# Side-chain recognition between a minibinder and FlgN

FlgN is a bacterial flagellar protein. The site considered here was a helical surface rich in leucines, interspersed with polar and charged side chains.

Target sequence: MKSVRGEFVRKLGCLRLELQHLEESLRTNNLSGIEDQSRSIQDLLLDLVKQQRKLTRAEQLSLRPRFASLREDALHSLEVARRILDDSLEAMLVLVKSVQETSGYGRDAQGTSIMVDRKA

Starting binder sequence: DDDDDDDDVDKAYEKAAKIFKKNEKIYKKIAKKLGSKKSKILLAPYFVIHNLDFYFDVVDRLL

This is the structural model for those sequences.
Amino acid sequence: MKSVRGEFVRKLGCLRLELQHLEESLRTNNLSGIEDQSRSIQDLLLDLVKQQRKLTRAEQLSLRPRFASLREDALHSLEVARRILDDSLEAMLVLVKSVQETSGYGRDAQGTSIMVDRKA
Amino acid sequence: DDDDDDDDVDKAYEKAAKIFKKNEKIYKKIAKKLGSKKSKILLAPYFVIHNLDFYFDVVDRLL
């Protein structure tokens, strides 16, 4: 039957696949794919957080290699996605700055937004 | 501070889930103001990438 650890490992695999599909959808300008995969990744993320609370510490430590591998794949997909979206980033940045100045979210919020610095 | 290690980890993941939902609300408000389907769709990866980066940071700190 299914175990909590086995189900968690399966969902990590699904997350990896959806990240790869999102990267391909971004490269091919597949808008319906971008929307579907983004929604699926968000749903997986919420479920993973819930299930991670059910793992023992020993189980979580045993999964370290899988977390490290997934993080590397995700960071690669993230870097590809950022570069592909950068061409439209200036228009979106103008819009986001306009909304941030009205709402204060990006300036007064703690922490740093994830942004690509193109100048360096 | 002393006696709360399991409670602190559990509360950290619970707080992370609340932040993911708060960020989703912010994304939906921004997407609604954009008014273009294409812009809404392209904004979704930014939202998801931000949440993923945060999730990996939380896992790394707690392991």
């Amino acid at each position: 039957m299914k175990s909590v650890r086995g189900e968690f490992v399966r969902k990590l695999g699904c997350l990896r696949l959806e990240l790869q599909h999102l990267e391909e959808s971004l490269r091919t300008n597949n808008l319906s794919g971008i929307e579907d995969q983004s929604r699926s990744i968000q749903d997986l993320l919420l479920d993973l957080v819930k299930q991670q609370r059910k793992l023992t510490r020993a189980e979580q430590l045993s999964l370290r290699p899988r977390f490290a591998s997934l993080r590397e794949d995700a960071l690669h997909s993230l870097e590809v996605a950022r570069r592909i979206l950068d061409d439209s980033l200036e228009a979106m940045l103008v819009l986001v700055k306009s909304v941030q100045e009205t709402s204060g979210y990006g300036r007064d919020a703690q922490g740093t937004s994830i942004m690509v610095d193109r100048k360096a | 501070d002393d006696d709360d290690d399991d409670d602190d980890v559990d509360k950290a993941y619970e707080k992370a889930a609340k932040i993911f939902k708060k960020n989703e609300k912010i994304y939906k408000k921004i997407a609604k103001k954009l008014g273009s389907k294409k812009s809404k769709i392209l904004l979704a990866p930014y939202f998801v990438i931000h949440n993923l980066d945060f999730y990996f940071d939380v896992v790394d700190r707690l392991l």

The 63-residue binder laid two helices against this surface. All structures and binding effects described here were inferred by computation, not observed. Each variant carried changes to the reference, meaning the best binder so far, initially the starting design.

## 1. D10N, K38L, L43F, L52Y

Binder Asp10 formed a salt bridge with target Arg53, Lys38 touched target Leu31, and Leu43 grazed target Met92. Leu52 sat against FlgN's Leu15, Leu19 and Ile41. The variant ranked far worse and had no reliable pose. A lost charge pair or a crowded tyrosine could have contributed.

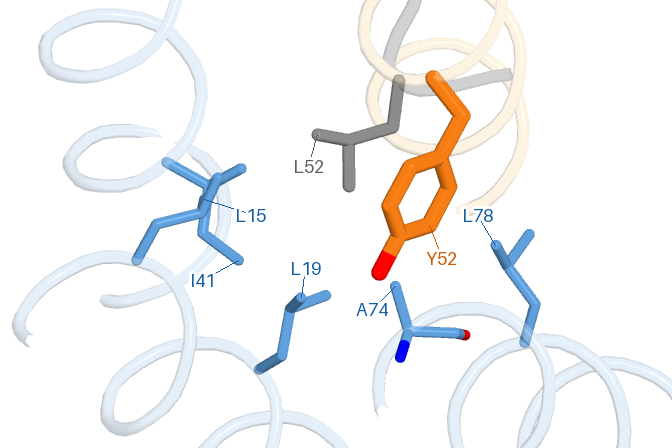
L52Y overlaid on the reference pose near target Leu15, Leu19 and Ile41, with the old side chain gray, the new orange and target residues blue. The close-ups each come from a single predicted structure, whose polar contacts are dashed; the description keeps to bonds found in a majority of the models.

## 2. I49F

Ile49, in the binder's second helix, rested on target Leu78. Phenylalanine ranked about level and was not kept. Its ring additionally reached target Leu19, Leu22 and Ser77, so broader contact alone brought no predicted advantage.

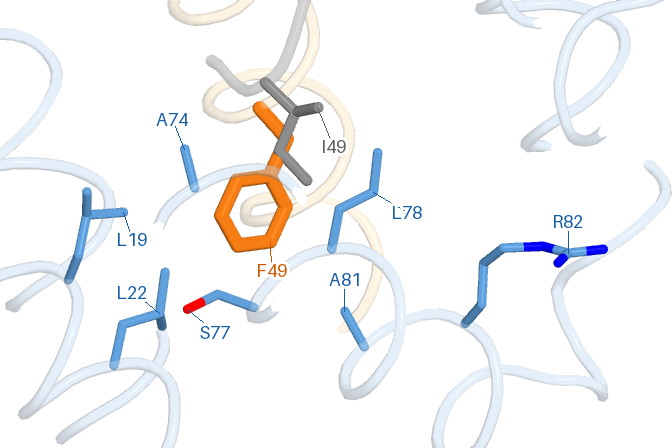
I49F among target Leu19, Leu22, Ser77 and Leu78.

## 3. Y13R, E14D, I30N

Binder Tyr13 hydrogen-bonded to target Gln52 and lay against target Arg53, which Glu14 brushed; Ile30 made no steady contact. The variant was a far poorer predicted binder. Asp14 replaced Asp10 as the partner of target Arg53, while the new Arg13 lay beside that arginine, possibly bringing repulsion where an aromatic ring had fitted.

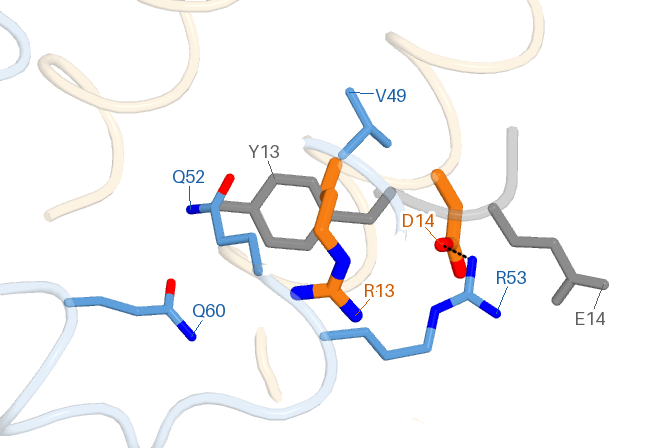
Y13R and E14D near target Val49, Gln52 and Arg53.

## 4. D6E

Binder Asp6 paired with target Arg57. Lengthening the acid left the ranking essentially unchanged, and the reference stood. Glu6 touched the arginine without a salt bridge, suggesting that this pairing contributed little.

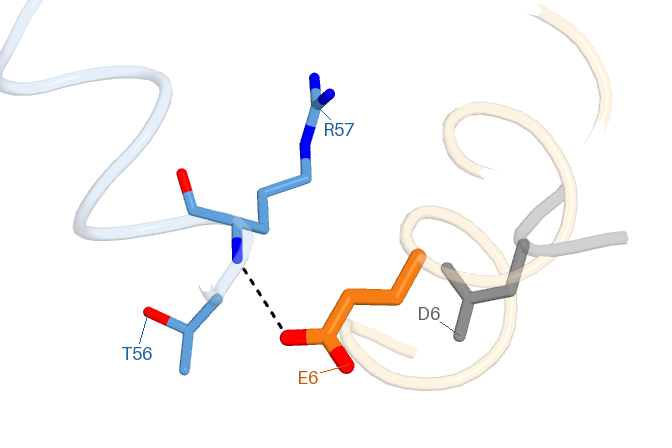
D6E beside target Thr56 and Arg57.

## 5. F56W

Binder Phe56 lay against target Leu70 and Arg71. Tryptophan was predicted to stabilize the complex, and this variant became the reference. The larger ring kept both partners, but the pose shifted: binder Asp53 gained a salt bridge to target Arg82, and Leu52 traded target Leu15 and Ile41 for Leu78. The benefit may have come from this reseating.

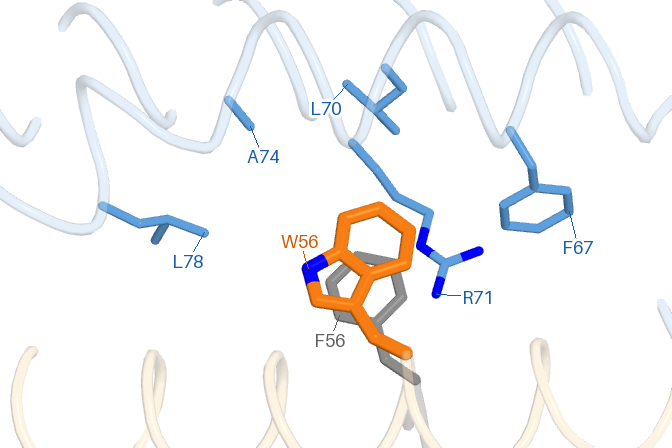
F56W beside target Phe67, Leu70 and Arg71.

## 6. A16Q, L43K, Y46W

Binder Ala16 grazed target Val49, while Leu43 and Tyr46 met target Met92 and Leu89, respectively. The variant came out far behind in the prediction, with no dependable placement. Two polar side chains and a bulkier ring may have suited these nonpolar partners poorly.

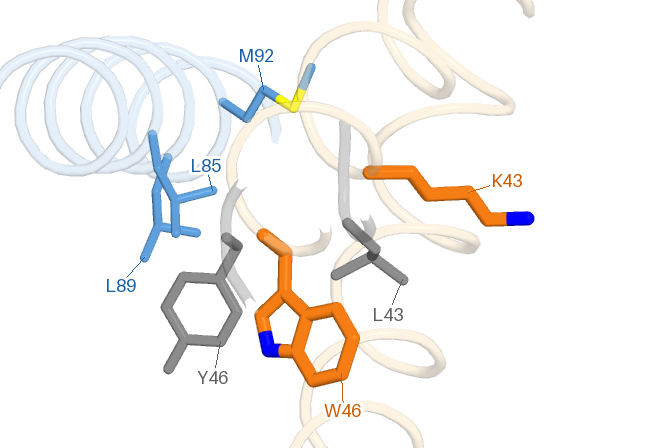
Y46W and L43K near target Leu85, Leu89 and Met92.

## 7. K25E, Y46E, L52I

Binder Lys25 had no steady partner, Tyr46 touched target Leu89, and Leu52 met target Leu19, Leu45 and Leu78. Together the changes ranked far worse. In a shifted pose, Ile52 exchanged target Leu78 for Ala74, and Glu46 took over target Arg82 from binder Asp53. The competing acid may have pulled the helix out of register.

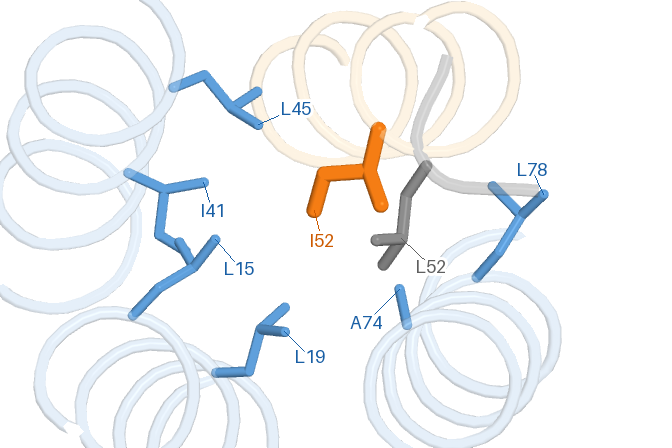
L52I among target Leu19, Leu45, Ala74 and Leu78.

## 8. K21Q, K32A, K33R, L63F

Binder Lys21 touched target Leu46, Lys32 had no steady contact, and Lys33 skimmed target Val99. Terminal Leu63 met target Gln60, Arg64 and Phe67. This variant was a poorer predicted binder. Phe63 added target Leu61 but lost a backbone hydrogen bond to Arg64, and Gln21 scarcely reached target Leu46. Those losses perhaps outweighed the added packing.

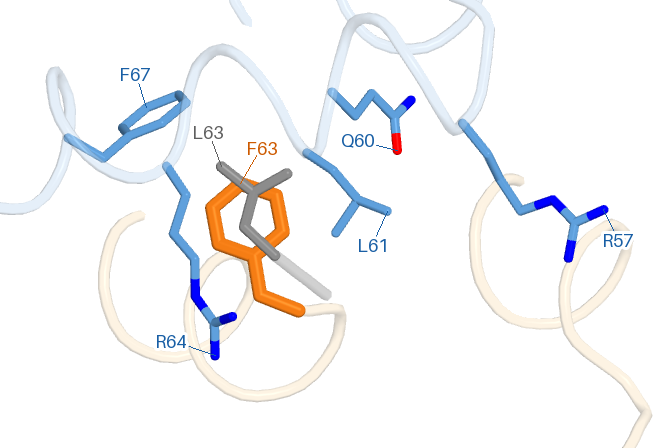
L63F near target Gln60, Leu61, Arg64 and Phe67.

## 9. I41L, A44N, V59I, L63Y

Binder Ile41 fitted against target Leu31, Ile34 and Glu35, and Ala44 brushed target Ser38. Val59 and Leu63 shared target Phe67. The changes were predicted to destabilize the complex greatly, and no credible pose emerged. Altered shapes at both ends of the helix may have prevented seating.

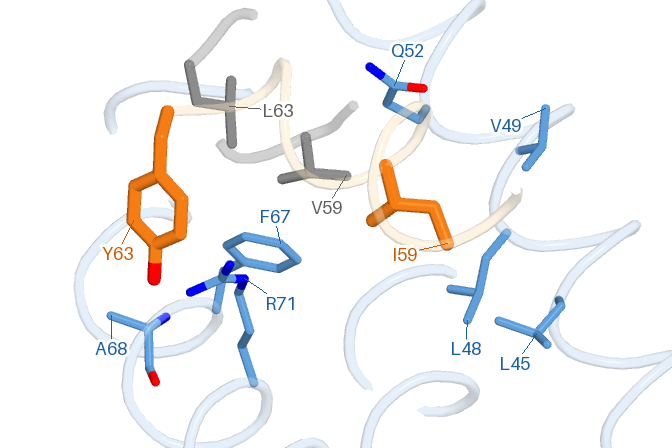
L63Y and V59I with target Gln52, Phe67 and Arg71.

## 10. K28W, I41N, Y55W

Binder Lys28 lacked a steady partner, whereas Ile41 covered target Leu31 and Ile34. Tyr55 nestled among target Leu45, Leu48, Val49 and Phe67, hydrogen-bonding to Gln52. The variant ranked far worse and could not be placed reliably. Burying a polar asparagine or accommodating a larger ring was plausibly costly.

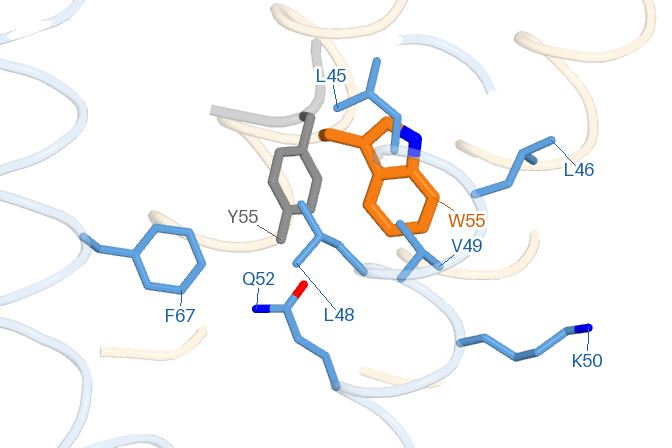
Y55W overlaid on the reference pose near target Leu45, Val49, Gln52 and Phe67.

## 11. D1S, D5E, E24K, P45A

Binder Asp1 and Asp5 made no steady contacts, Glu24 hydrogen-bonded to target Gln42, and Pro45 touched target Leu22, Ile34 and Leu85. The variant came out ahead in the prediction and became the reference. Glu5 formed a salt bridge with target Arg57, Lys24 had no steady partner, and Ala45 retained only target Leu85. The new charge pair may have helped, as may replacing proline, which cannot donate a helical backbone hydrogen bond.

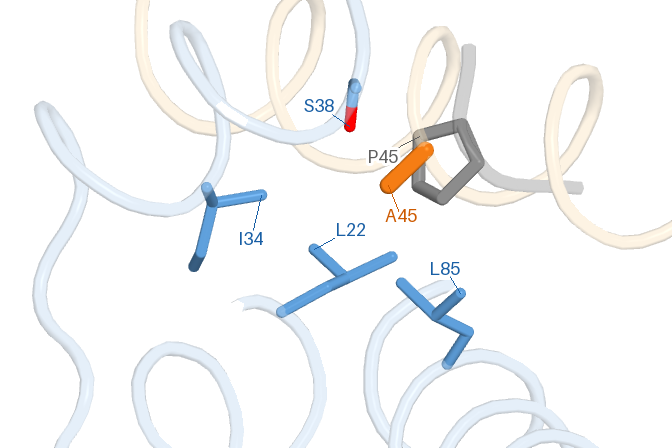
P45A near target Leu22, Ile34 and Leu85.

## 12. V48T, I49L, V59M

Binder Val48 touched target Ser38 and Ile41, Ile49 met target Leu78 and Ala81, and Val59 rested on target Phe67. The combination ranked worse. Thr48 hydrogen-bonded to target Gln42 and the Ser38 backbone, while binder Asn51 lost its bond to that glutamine. Leu49 left target Leu78 for Leu85, and Met59 added target Gln52. Altered packing may have outweighed the new bonds.

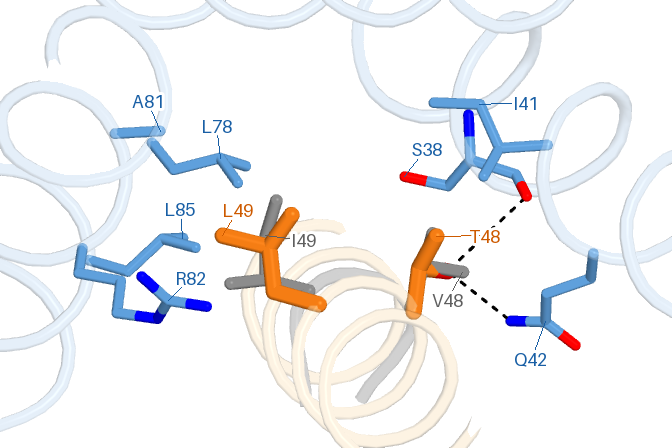
I49L and V48T near target Ser38, Gln42, Leu78 and Leu85.

## 13. V48T, D53V, L62V

Binder Val48 lay on target Ser38 and Ile41, Asp53 paired with target Arg82, and Leu62 had no steady contact. A far poorer predicted binder resulted. Thr48 bonded to target Gln42, but Val53 met target Ala74 and Leu75 in a shifted pose, and binder Phe20 lost target Leu46 and Val49. Removing the salt bridge was a likely cause.

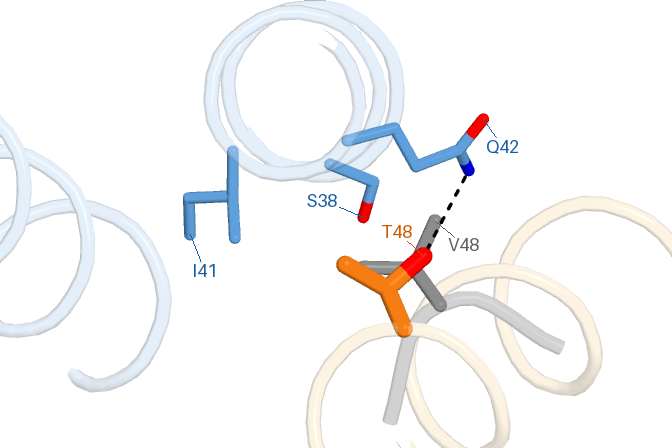
V48T beside target Ser38, Ile41 and Gln42.

## 14. E14K, V48T, D60L

Binder Glu14 touched target Arg53, Val48 met target Ser38 and Ile41, and Asp60 formed a salt bridge with target Arg71. The variant came out behind in the prediction. Thr48 again bonded to target Gln42, but Lys14 put positive charge near target Arg53, and Leu60 touched target Arg71 without pairing. Either electrostatic change could have been costly.

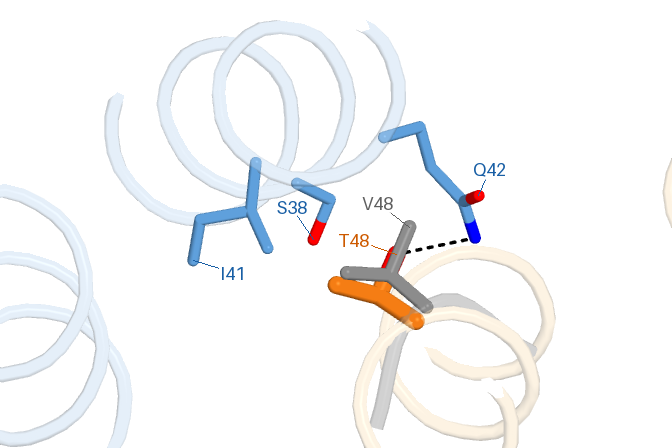
V48T with target Ser38, Ile41 and Gln42.

## 15. A16L, V48T, L62Y

Binder Ala16 and Leu62 had no steady partners, while Val48 contacted target Ser38 and Ile41. This variant ranked better and became the reference. Leu16 reached target Val49, Thr48 bonded to target Gln42, and Tyr62 made a backbone hydrogen bond with target Arg57. Because threonine had also appeared in poorer variants, the other two contacts were plausible sources of the gain, though no change was isolated.

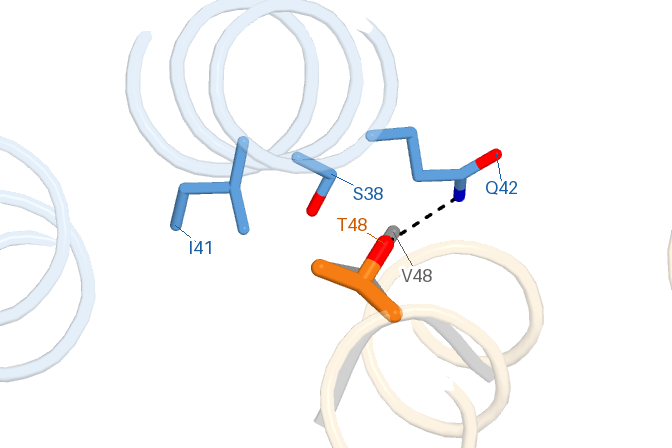
V48T facing target Ser38, Ile41 and Gln42.

## 16. I49L, D53V, D60L

Binder Ile49 touched target Leu78, Ala81 and Arg82, while Asp53 and Asp60 paired with target Arg82 and Arg71, respectively. Replacing all three was predicted to destabilize the complex severely. The pose shifted, with Leu49 reaching target Leu22, Val53 target Leu75, and Leu60 target Phe67. Nonpolar packing apparently could not replace the charge pairs.

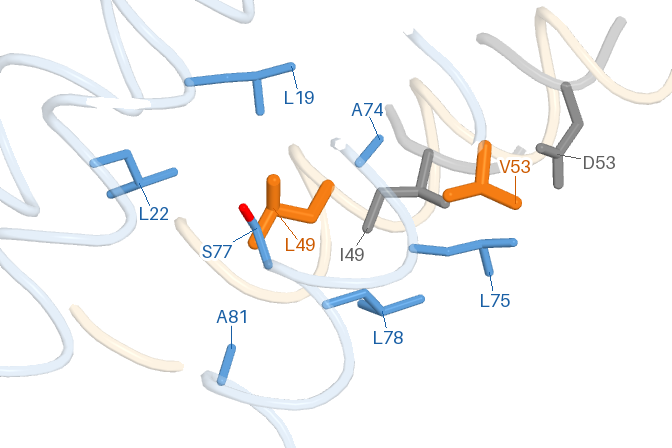
I49L and D53V among target Leu22, Ala74, Leu75 and Leu78.

## 17. A44V, Y55L, V59A, L63Q

Binder Ala44 made a backbone hydrogen bond with target Gln42, and Tyr55, Val59 and Leu63 clustered around target Phe67. The variant fell far behind in the prediction. Val44 lost that bond, Leu55 kept only target Phe67, Ala59 lost steady contact, and Gln63 kept only target Arg64. Thinning the hydrophobic cluster probably contributed.

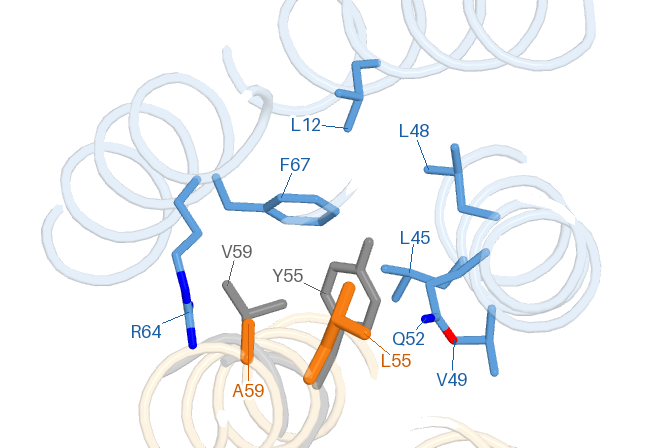
Y55L and V59A near target Leu45, Gln52 and Phe67.

## 18. D53V

Binder Asp53 formed the salt bridge to target Arg82. Changed alone to valine, it gave a far poorer predicted binder. Val53 touched target Leu75 and Leu78 but offered the arginine no countercharge, a loss that probably also weighed on variants 13 and 16.

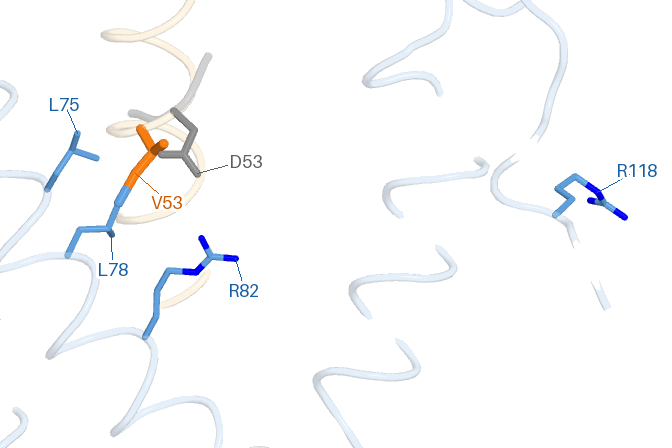
D53V near target Leu75, Leu78 and Arg82.

## 19. D60L

Binder Asp60 paired with target Arg71. Leucine ranked worse. It lay against target Phe67 and Arg71 without the salt bridge, and the milder penalty suggested that this acid mattered less than binder Asp53.

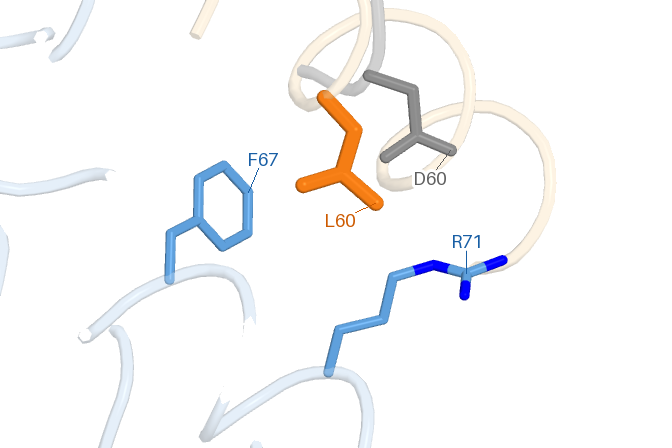
D60L beside target Phe67 and Arg71.

## What the predictions favored

Variant 15 was the best overall and ranked far better than the start, with a confidently predicted interface. It carried D1S, D5E, A16L, E24K, P45A, V48T, F56W and L62Y.

Final binder sequence: SDDDEDDDVDKAYEKLAKIFKKNKKIYKKIAKKLGSKKSKILLAAYFTIHNLDFYWDVVDRYL

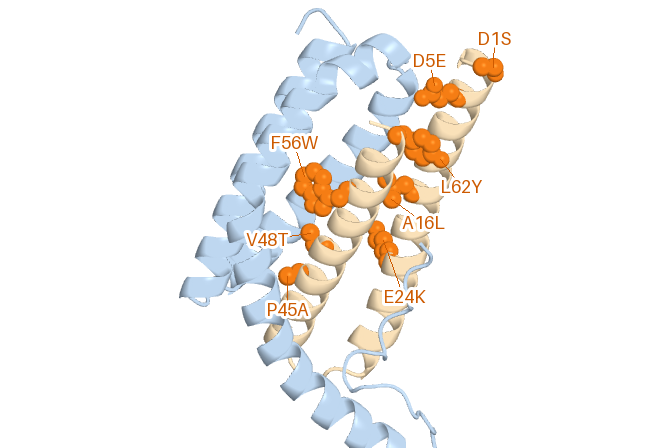
The final complex, with FlgN pale blue, the binder pale orange and side chains differing from the start as orange spheres.

The predictions favored a hydrophobic binder face supported by well-placed acids. On the second helix, aliphatic Ile41, Ile49, Leu52 and Val59 joined aromatic Tyr55 and Trp56, with tryptophan preferred to phenylalanine at 56. The first helix supplied Tyr13, Leu16 and Phe20 around target Val49.

Single changes supported acids at binder positions 53 and 60, opposite target Arg82 and Arg71. Evidence for Glu5 and Asp10, opposite target Arg57 and Arg53, came only from combined changes, as did that for the binder's small Ala45, hydrogen-bonding Thr48 and Tyr62.

The predictions disfavored trading the acids at 53 and 60 for nonpolar contact. Less certainly, they argued against positive charge beside target Arg53, a rival acid near target Arg82, and reshaping the binder's closely fitted side chains at 41, 52, 55 and 59.